# Antibody Fv variants against dihydroneopterin aldolase

The target was dihydroneopterin aldolase from Rhodocyclales, an enzyme of folate biosynthesis. The site was a helical face with adjoining loops, where charged side chains surrounded a small hydrophobic patch.

Target sequence: MNQIFIENIRAQAQVGIYPEELTVSQPVVLSLWLGIHGRAARSDRIEDTIDYAVLVARVRSALSKRRFGLLEHLAEHLTGLIFDEFRPLSVELSVHKPDVLPEVGRVGVMIARELEQHISTARAPRYETA

Starting Fv: VH: QVQLQESGPGLVKPSETLSLTCTVSGFSVDDYSWHWVRQAPGKGLEWLGVIKYKGSTNYNTPFTSRLTISVDTSKNQFSLKLSSVTAADTAVYYCARSWYLAFDHWGQGTLVTVSS VL: EIVLTQSPDFQSVTPKEKVTITCRASQSVQKGLHWYQQKPDQSPKLLIKHASELESGIPSRFSGSGSGTDFTLTINSLEAEDAATYYCQQTQSYPQTFGQGTKLEIK

Modelled complex:
């Protein structure tokens, strides 16, 4: 299974549960790894893969249209949209807030989802070593 | 909560256009993909099509020349138009939301009868 | 297009029995198969998603298994309220398709 990856998507999102966060947008940084069939490498056709420019635009649009409380909920929402609209074999997504707390570099969430099977060895070892 | 409600005329004459609207409550219609499914009396479920982000659509093959699915973001609705109907288009029509590809919310369904 | 063939078309069952319904796809749909319950004059209701994942709020007597082309819905200890028609659906490829349905009735 091949992956397309898009790292460090910069976006603005209304996210957080604290009073000072309730009415403001703040920067978030997202990265995506999407499982695809190997057909695109053989066919050289865009319809055999995922159009990453469209995907990035969709992610930014989704974040601009509503407020989220938790980063976990934001990540789950985006992952669901990506499966429904782009139909990858798998999604790995990270999202973080840069410089959100004093003396903390970043605070974030990582999600890994695969529709094919419940057993995926690629998820667990990868997240534990990062 | 997400709620879906189909509306439209229950009777349509042959050769005319069947037109239905699904009103979405609880979420923005722009946040999800939306489907139409129908069920002829005593028959199984038939997927008609989907509308996605920025109005992108996929239609079931027999309907590509007759079916239009559209969205009205100002009313938080999406709609179905099926042209040149015949008695074979008599069915209960459902709207549905997908989440992780599965259809987790359905409207109550509306019966449309095509009869002269 | 991917054809889903359910078996049986109809089954008359006794409460408390185990019921097994199968769905066979004409080509692999991997785990992109879902199960719905439809009672008379009601909308379909999602039971199982992605072959084996129980939807929230669905009783644990329902379970699903399979991958690729062969899938099974199981109802352990059938209850009277489970009398309904059951459909499988594949969402792996457009057009999305449903099986023809399996009607369960209570003896």
């Amino acid at each position: 299974m091949n992956q397309i990856f898009i790292e460090n998507i910069r976006a603005q999102a209304q996210v957080g549960i604290y009073p000072e966060e309730l009415t403001v947008s703040q920067p978030v940084v997202l990265s995506l790894w999407l499982g695809i069939h190997g057909r695109a490498a053989r066919s050289d056709r865009i319809e055999d893969t995922i159009d990453y420019a469209v995907l990035v635009a969709r992610v930014r649009s989704a974040l601009s249209k509503r407020r989220f409380g938790l980063l976990e909920h934001l990540a789950e929402h985006l992952t669901g949209l990506i499966f429904d609209e782009f139909r990858p074999l798998s999604v790995e997504l990270s999202v973080h807030k840069p410089d959100v707390l004093p003396e903390v570099g970043r605070v974030g969430v990582m999600i890994a989802r695969e529709l094919e099977q419940h057993i995926s060895t690629a998820r667990a070892p990868r997240y534990e070593t990062a | 909560q997400v709620q879906l409600q189909e509306s439209g005329p229950g009777l349509v004459k042959p050769s005319e256009t069947l037109s239905l609207t699904c009103t979405v409550s609880g979420f923005s219609v722009d946040d999800y993909s939306w489907h139409w499914v129908r069920q002829a009396p005593g028959k199984g479920l038939e997927w008609l099509g989907v509308i996605k982000y920025k109005g992108s659509t996929n239609y079931n093959t027999p309907f590509t020349s007759r079916l239009t699915i559209s969205v009205d973001t100002s009313k938080n609705q999406f709609s179905l138009k099926l042209s040149s109907v015949t008695a074979a288009d008599t069915a209960v029509y459902y709207c549905a939301r997908s989440w992780y590809l599965a259809f987790d919310h359905w409207g109550q369904g509306t019966l449309v009868t095509v009869s002269s | 297009e991917i054809v889903l063939t359910q078996s049986p078309d109809f089954q008359s069952v006794t409460p408390k029995e185990k019921v097994t319904i199968t769905c066979r796809a004409s080509q692999s749909v991997q785990k992109g198969l879902h199960w719905y319950q439809q009672k008379p004059d009601q909308s379909p209701k999602l039971l199982i998603k992605h072959a084996s994942e129980l939807e929230s709020g669905i009783p644990s007597r329902f379970s699903g298994s399979g991958s690729g082309t062969d899938f099974t819905l199981t109802i352990n200890s059938l209850e009277a309220e489970d009398a309904a028609t059951y459909y499988c659906q594949q969402t792996q490829s457009y057009p999305q398709t449903f099986g023809q349905g399996t009607k369960l009735e209570i003896k």

All structures were predicted, and every binding outcome was computed from them, not measured. H: and L: mark the antibody's heavy and light chains, each numbered sequentially, and residues without a prefix belong to the target. Each step was built on and compared with the baseline, the best design up to that point.

## 1. H:Y53->F + L:Q30->G

In silico, the H:Y53->F + L:Q30->G variant's affinity improved over the starting design. In CDR-H2, H:Y53 had rested against R58 and S61. Phenylalanine kept these contacts and added A57, perhaps because a ring without a hydroxyl suited that methyl side chain. L:G30 and its neighbour L:K31 lost their packing against E116, while H:W99 gained L81. Neither mutation was tested alone, and both entered the baseline.

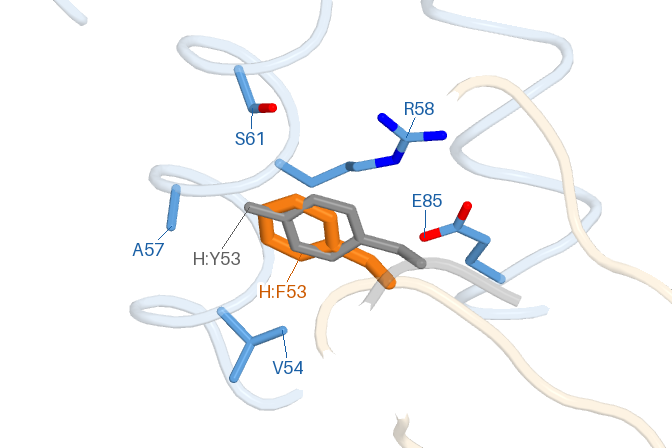
H:Y53->F is shown near A57, R58 and S61, with the old side chain gray, the new one orange and target residues blue. In every panel, a dashed line is a polar contact in that particular model; the text goes by what most predictions agree on, which may be fewer bonds.

## 2. H:Y100->T + L:K31->Y

This step evaluated H:Y100->T + L:K31->Y, and the result was a far looser predicted binder than the baseline. In CDR-H3, H:Y100 had lain across E76, T79, G80 and F83 and hydrogen-bonded to E76, while L:K31 had bonded backbone to backbone with L115. The variant could not be placed reliably. Threonine was probably too short to cover the tyrosine's surface, though either mutation could have contributed. Both were dropped.

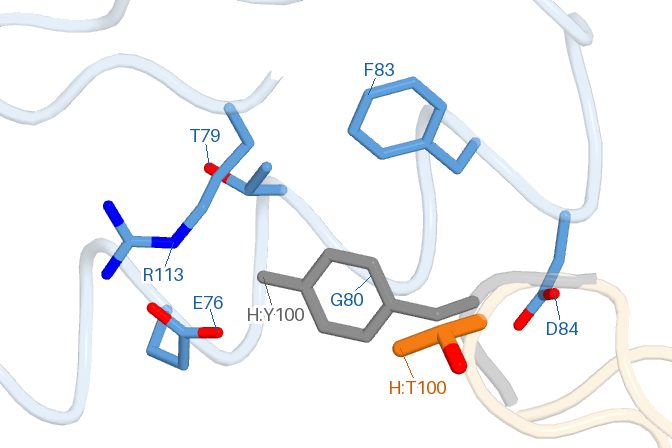
H:Y100->T is overlaid on the baseline pose beside E76, T79, G80 and F83.

## 3. H:S33->F + L:S93->T

H:S33->F + L:S93->T in the Fv: a far poorer binder than the baseline, by prediction. H:S33 had only grazed D84 and E85, as had L:S93 with R87. No dependable complex emerged. A phenyl ring may have crowded the acidic pair, a likelier problem than the extra methyl in CDR-L3. The baseline stood.

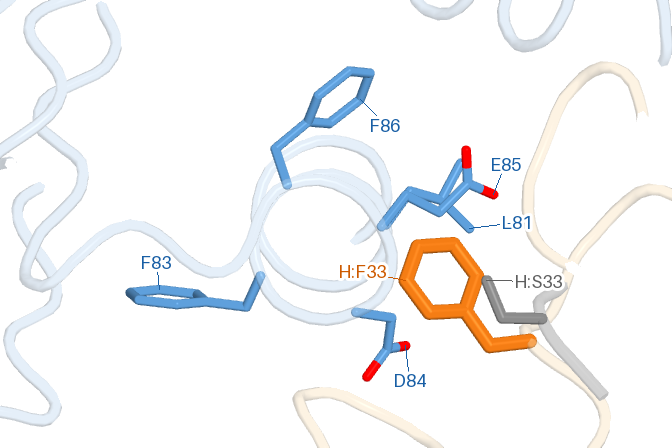
H:S33->F is superimposed on the baseline pose near D84 and E85.

## 4. H:S98->R + H:Y100->H

With H:S98->R + H:Y100->H, predicted affinity fell sharply. H:S98 had sat at the edge of D84, and H:Y100 had spanned the helix from E76 to F83. The new binding geometry was unresolved. Arginine may have been hard to accommodate despite the nearby negative charge, and histidine lacks tyrosine's reach. Neither was kept.

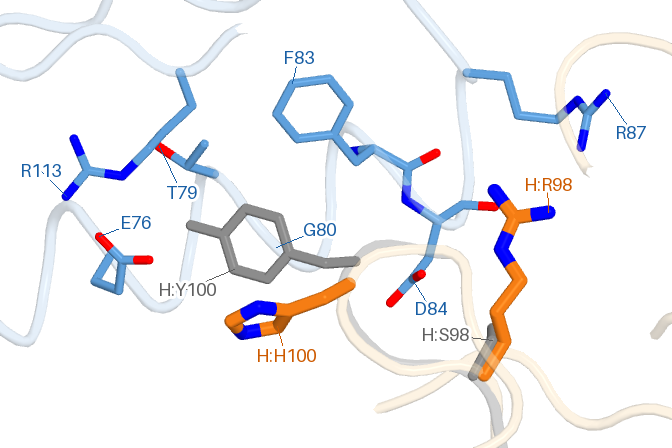
H:S98->R and H:Y100->H are laid onto the baseline pose near E76, F83, D84 and R87.

## 5. H:K52->Y + H:Y100->K

In silico, the H:K52->Y + H:Y100->K variant's affinity declined steeply relative to the baseline. The pair removed a positive side chain lying against E85 and replaced the ring over G80 and F83 with a flexible, charged chain. Either loss could have mattered, but the model was too uncertain to show new contacts. Both mutations were discarded.

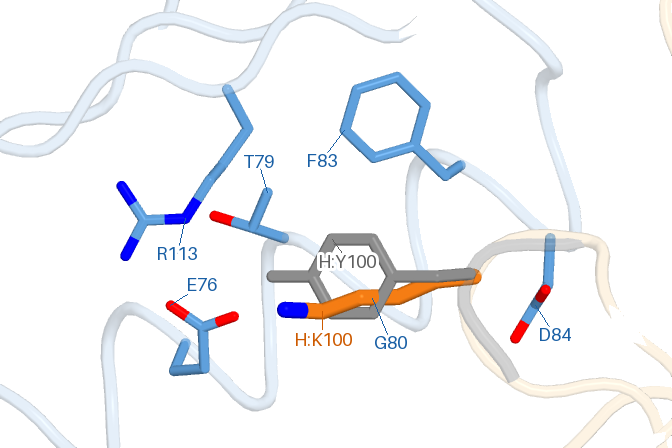
H:Y100->K is overlaid on the baseline pose beside E76, G80 and F83.

## 6. H:L101->Y + L:K31->Y

The pair evaluated was H:L101->Y + L:K31->Y, which gave a looser predicted binder than the baseline. H:Y101 retained leucine's contacts with F83, D84 and L115, reached R87 and hydrogen-bonded to the F83 backbone. L:Y31 leaned on E116 but lost the backbone bond to L115, and H:W99 exchanged L81 for E76. Those losses may have outweighed the gains, and the baseline remained. Because L:K31->Y allowed a defined pose here, H:Y100->T became the stronger suspect in step 2.

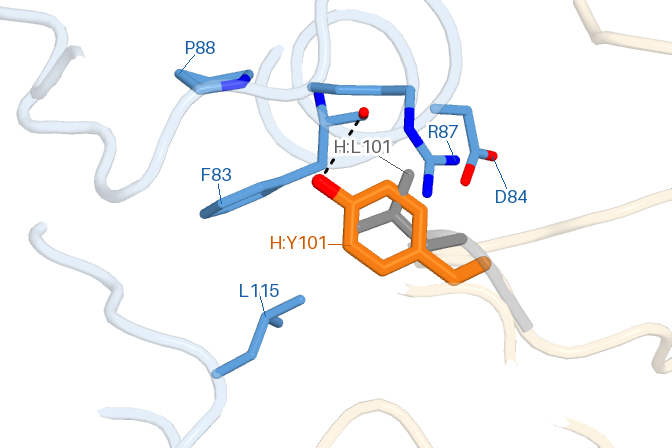
H:L101->Y is shown among F83, D84, R87 and L115.

## 7. H:D30->E + H:S33->N

H:D30->E + H:S33->N in CDR-H1: expected to bind more poorly than the baseline. H:E30 preserved the salt bridge to K65 and the backbone hydrogen bond to R58, and H:N33, like serine, only brushed D84 and E85. These unchanged contacts did not explain the decline. Farther away, H:Y100 lost its bond to the E76 backbone, a possible cost, while L:K31 regained E116. Neither mutation was retained.

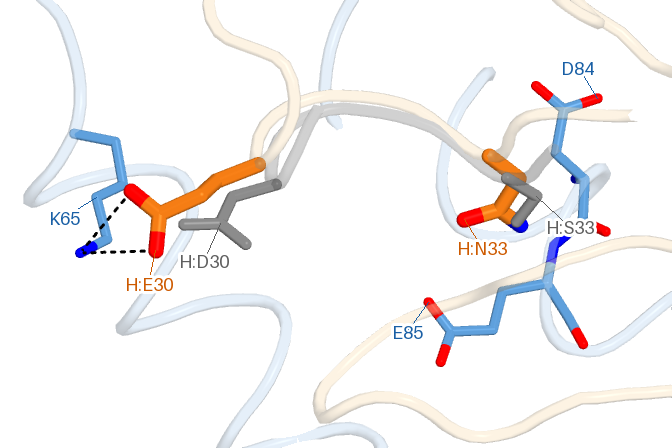
H:D30->E and H:S33->N are shown with K65, D84 and E85.

## 8. H:L101->N + L:K31->F

With H:L101->N + L:K31->F, computed affinity dropped far below the baseline. H:L101 had nestled against F83, D84 and L115, and L:K31 had held the L115 backbone. The variant found no convincing placement. Polar asparagine plausibly suited F83 and L115 less than leucine had, although its effect was not isolated. The pair was set aside.

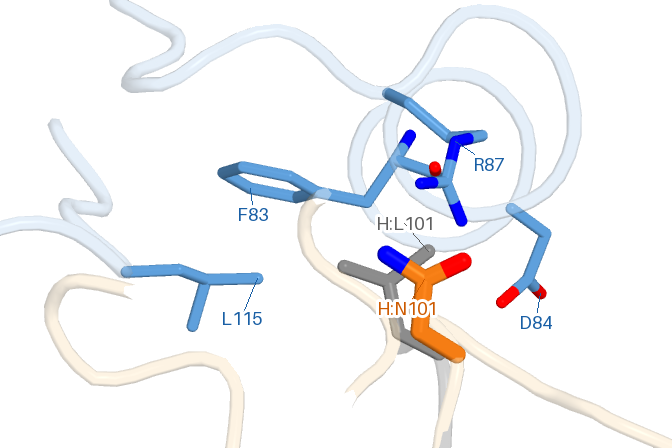
H:L101->N is laid onto the baseline pose near F83, D84, R87 and L115.

## 9. H:S33->G + H:F53->Y

In silico, the H:S33->G + H:F53->Y variant's affinity declined greatly. The mutations removed the small side chain near D84 and E85 and restored the hydroxyl on the ring beside A57, R58 and S61. The resulting pose was unreliable. Since the starting design had accommodated H:Y53, suspicion fell more on glycine, which can make a loop too flexible. The baseline was unchanged.

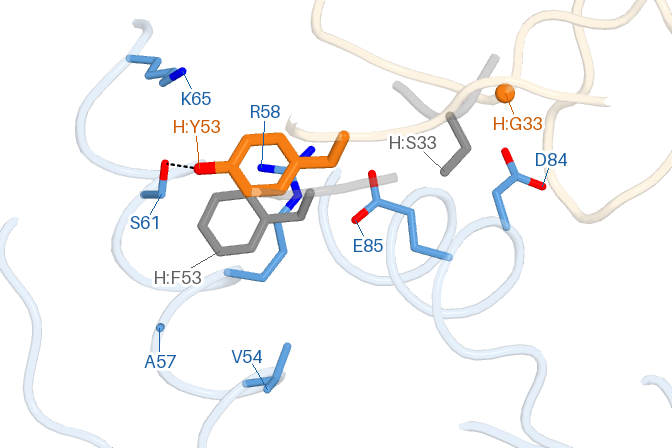
H:S33->G and H:F53->Y are shown with A57, R58, S61, D84 and E85.

## 10. L:V29->R + L:Y94->N

Evaluation of L:V29->R + L:Y94->N gave a looser modelled binder than the baseline. Neither L:V29 nor L:R29 touched the target consistently. L:Y94 had packed against R87, which asparagine scarcely reached, and the backbone bond from L:Q92 to R87 also disappeared. This suggested that the arginine benefited from an aromatic neighbour, though L:R29 might have disturbed CDR-L1. Both were dropped.

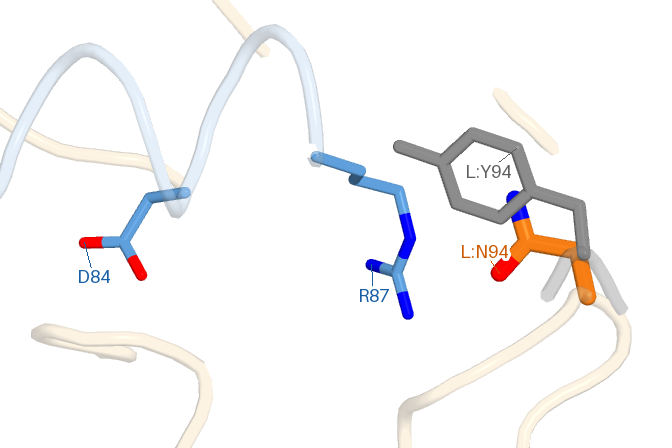
L:Y94->N is shown beside D84 and R87.

## 11. H:S33->T + L:Q92->Y

H:S33->T + L:Q92->Y in the Fv: predicted to be a better binder than the baseline. H:T33 packed against D84 and E85, so its added methyl may have filled space that serine left open. L:Y92 kept the backbone bond to R87, spread over H37, L89 and E116, and hydrogen-bonded to E116. Elsewhere, the H:F53 backbone gained a bond to E85, while H:L101 lost packing against D84. Either mutation could have driven the gain, and both joined the baseline.

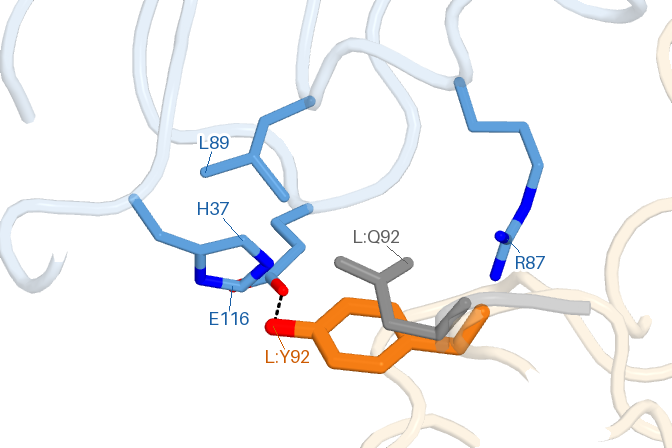
L:Q92->Y is shown with H37, R87, L89 and E116.

## 12. H:F53->P + H:Y100->K

With H:F53->P + H:Y100->K, predicted affinity fell steeply. The mutations removed the ring against A57, R58 and S61 and the ring spanning E76 to F83, and no trustworthy pose remained. Proline also restricts the backbone and lacks an amide hydrogen, which may have compromised the bond to E85. Neither was carried forward.

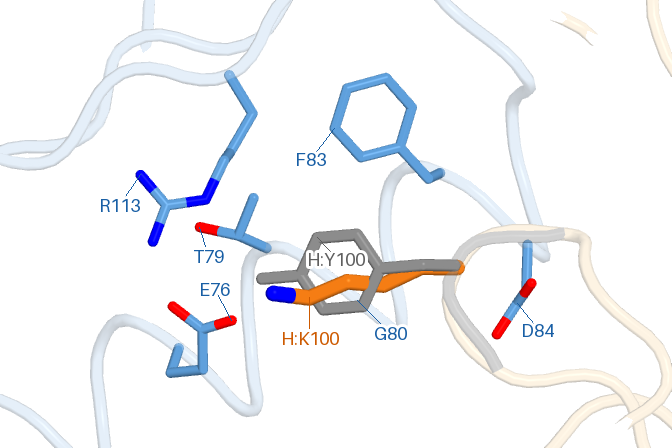
H:Y100->K is superimposed on the baseline pose near E76, T79, G80 and F83.

## 13. H:S98->L + L:G32->L

In silico, the H:S98->L + L:G32->L variant's affinity improved over the baseline. H:S98 had by then formed a hydrogen bond to D84, which leucine replaced with packing. L:G32 had made no lasting contact, whereas L:L32 reached L115 and E116. L:Q96 gained a hydrogen bond to R87, and L:Y92 lost its bond to E116. Better filling of the interface probably offset the lost polar contacts, although the leucines were not tested separately. Both entered the baseline.

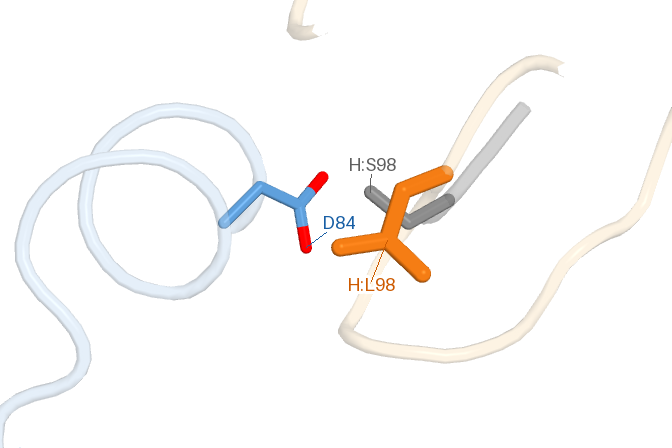
H:S98->L is shown beside D84.

## 14. H:D31->E + H:F53->M

This step evaluated H:D31->E + H:F53->M, yielding a looser predicted binder than the baseline. H:D31 had formed a salt bridge with R58, but glutamate only skimmed R58 and its surroundings despite carrying the same charge. H:M53 retained R58 and the backbone bond to E85 but lost A57 and S61. Length and shape therefore seemed to matter beyond charge or hydrophobicity. The baseline stood.

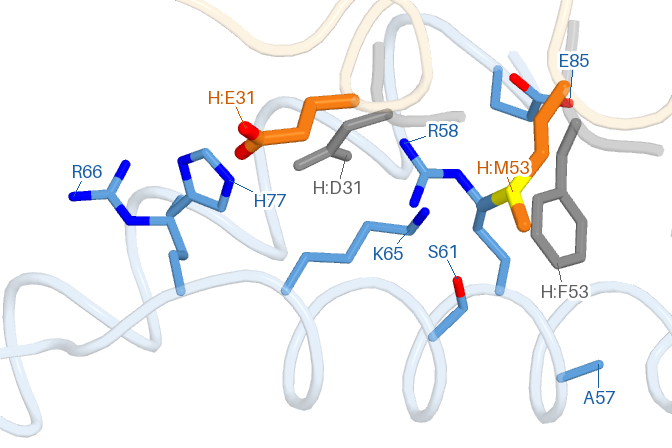
H:D31->E and H:F53->M are shown near A57, R58, S61, K65 and E85.

## 15. H:D31->F + H:L98->K

H:D31->F + H:L98->K in the heavy chain: computed to be a much poorer binder than the baseline. Phenylalanine could not reproduce the salt bridge to R58, and lysine put a charge where leucine had packed against D84. The complex was too uncertain to interpret, but as in step 4, a positive residue near D84 brought no evident benefit. Both mutations were discarded.

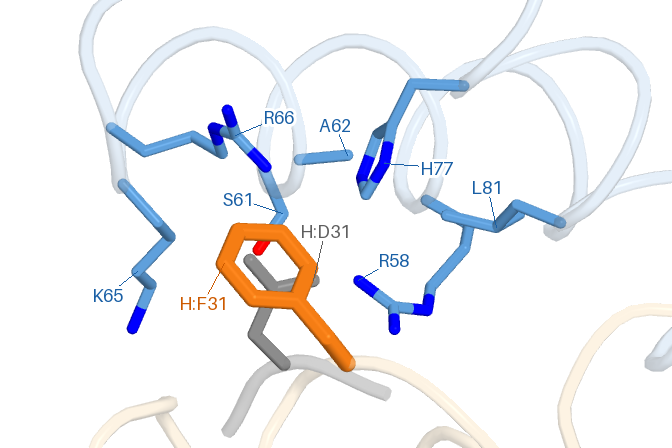
H:D31->F is overlaid on the baseline pose near R58, K65, H77 and L81.

## Final design

The best design came from step 13, with predicted binding far better than the start. It carried H:S33->T + H:Y53->F + H:S98->L + L:Q30->G + L:G32->L + L:Q92->Y.

Final Fv: VH: QVQLQESGPGLVKPSETLSLTCTVSGFSVDDYTWHWVRQAPGKGLEWLGVIKFKGSTNYNTPFTSRLTISVDTSKNQFSLKLSSVTAADTAVYYCARLWYLAFDHWGQGTLVTVSS VL: EIVLTQSPDFQSVTPKEKVTITCRASQSVGKLLHWYQQKPDQSPKLLIKHASELESGIPSRFSGSGSGTDFTLTINSLEAEDAATYYCQQTYSYPQTFGQGTKLEIK

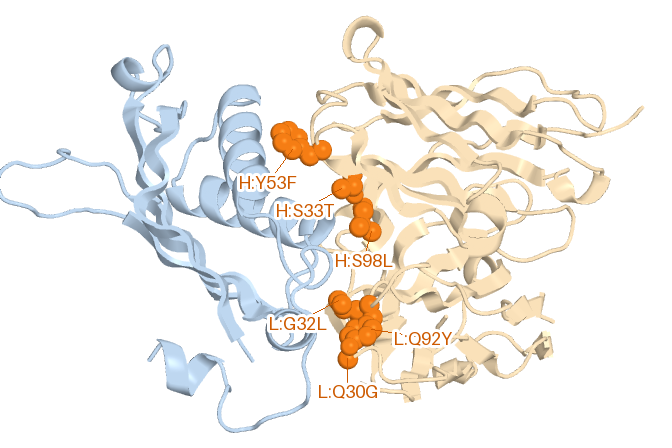
The whole final complex is shown with the target pale blue, the binder pale orange and the side chains that differ from the start as orange spheres.

## What the target wanted from a binder

Because mutations came in pairs, preferences at single positions remained inferences. The predictions favored an aromatic and hydrophobic CDR-H3: H:W99 against H77, G80 and L81, H:Y100 reaching from E76 to F83, H:L101 against F83, and H:L98 against D84. The backbones of H:Y100 and H:L101 also hydrogen-bonded to D84.

Around this core, they favored short acidic side chains at H:D30 and H:D31 for K65 and R58, a positive H:K52 beside E85, a compact H:T33 against D84 and E85, and a phenyl ring at H:F53. In the light chain, hydrophobic L:L32 covered L115 and E116, aromatic L:Y92 and L:Y94 met E116 and R87, and CDR-L3 hydrogen bonds held R87.

The predictions argued most consistently against replacing H:Y100, since every variant lacking it fared far worse. They also disfavored variants with a positive charge replacing H:L98, with glycine, asparagine or phenylalanine in place of H:T33, with tyrosine or asparagine at H:L101, with an aromatic residue at L:K31, or without the rings at H:F53 or L:Y94.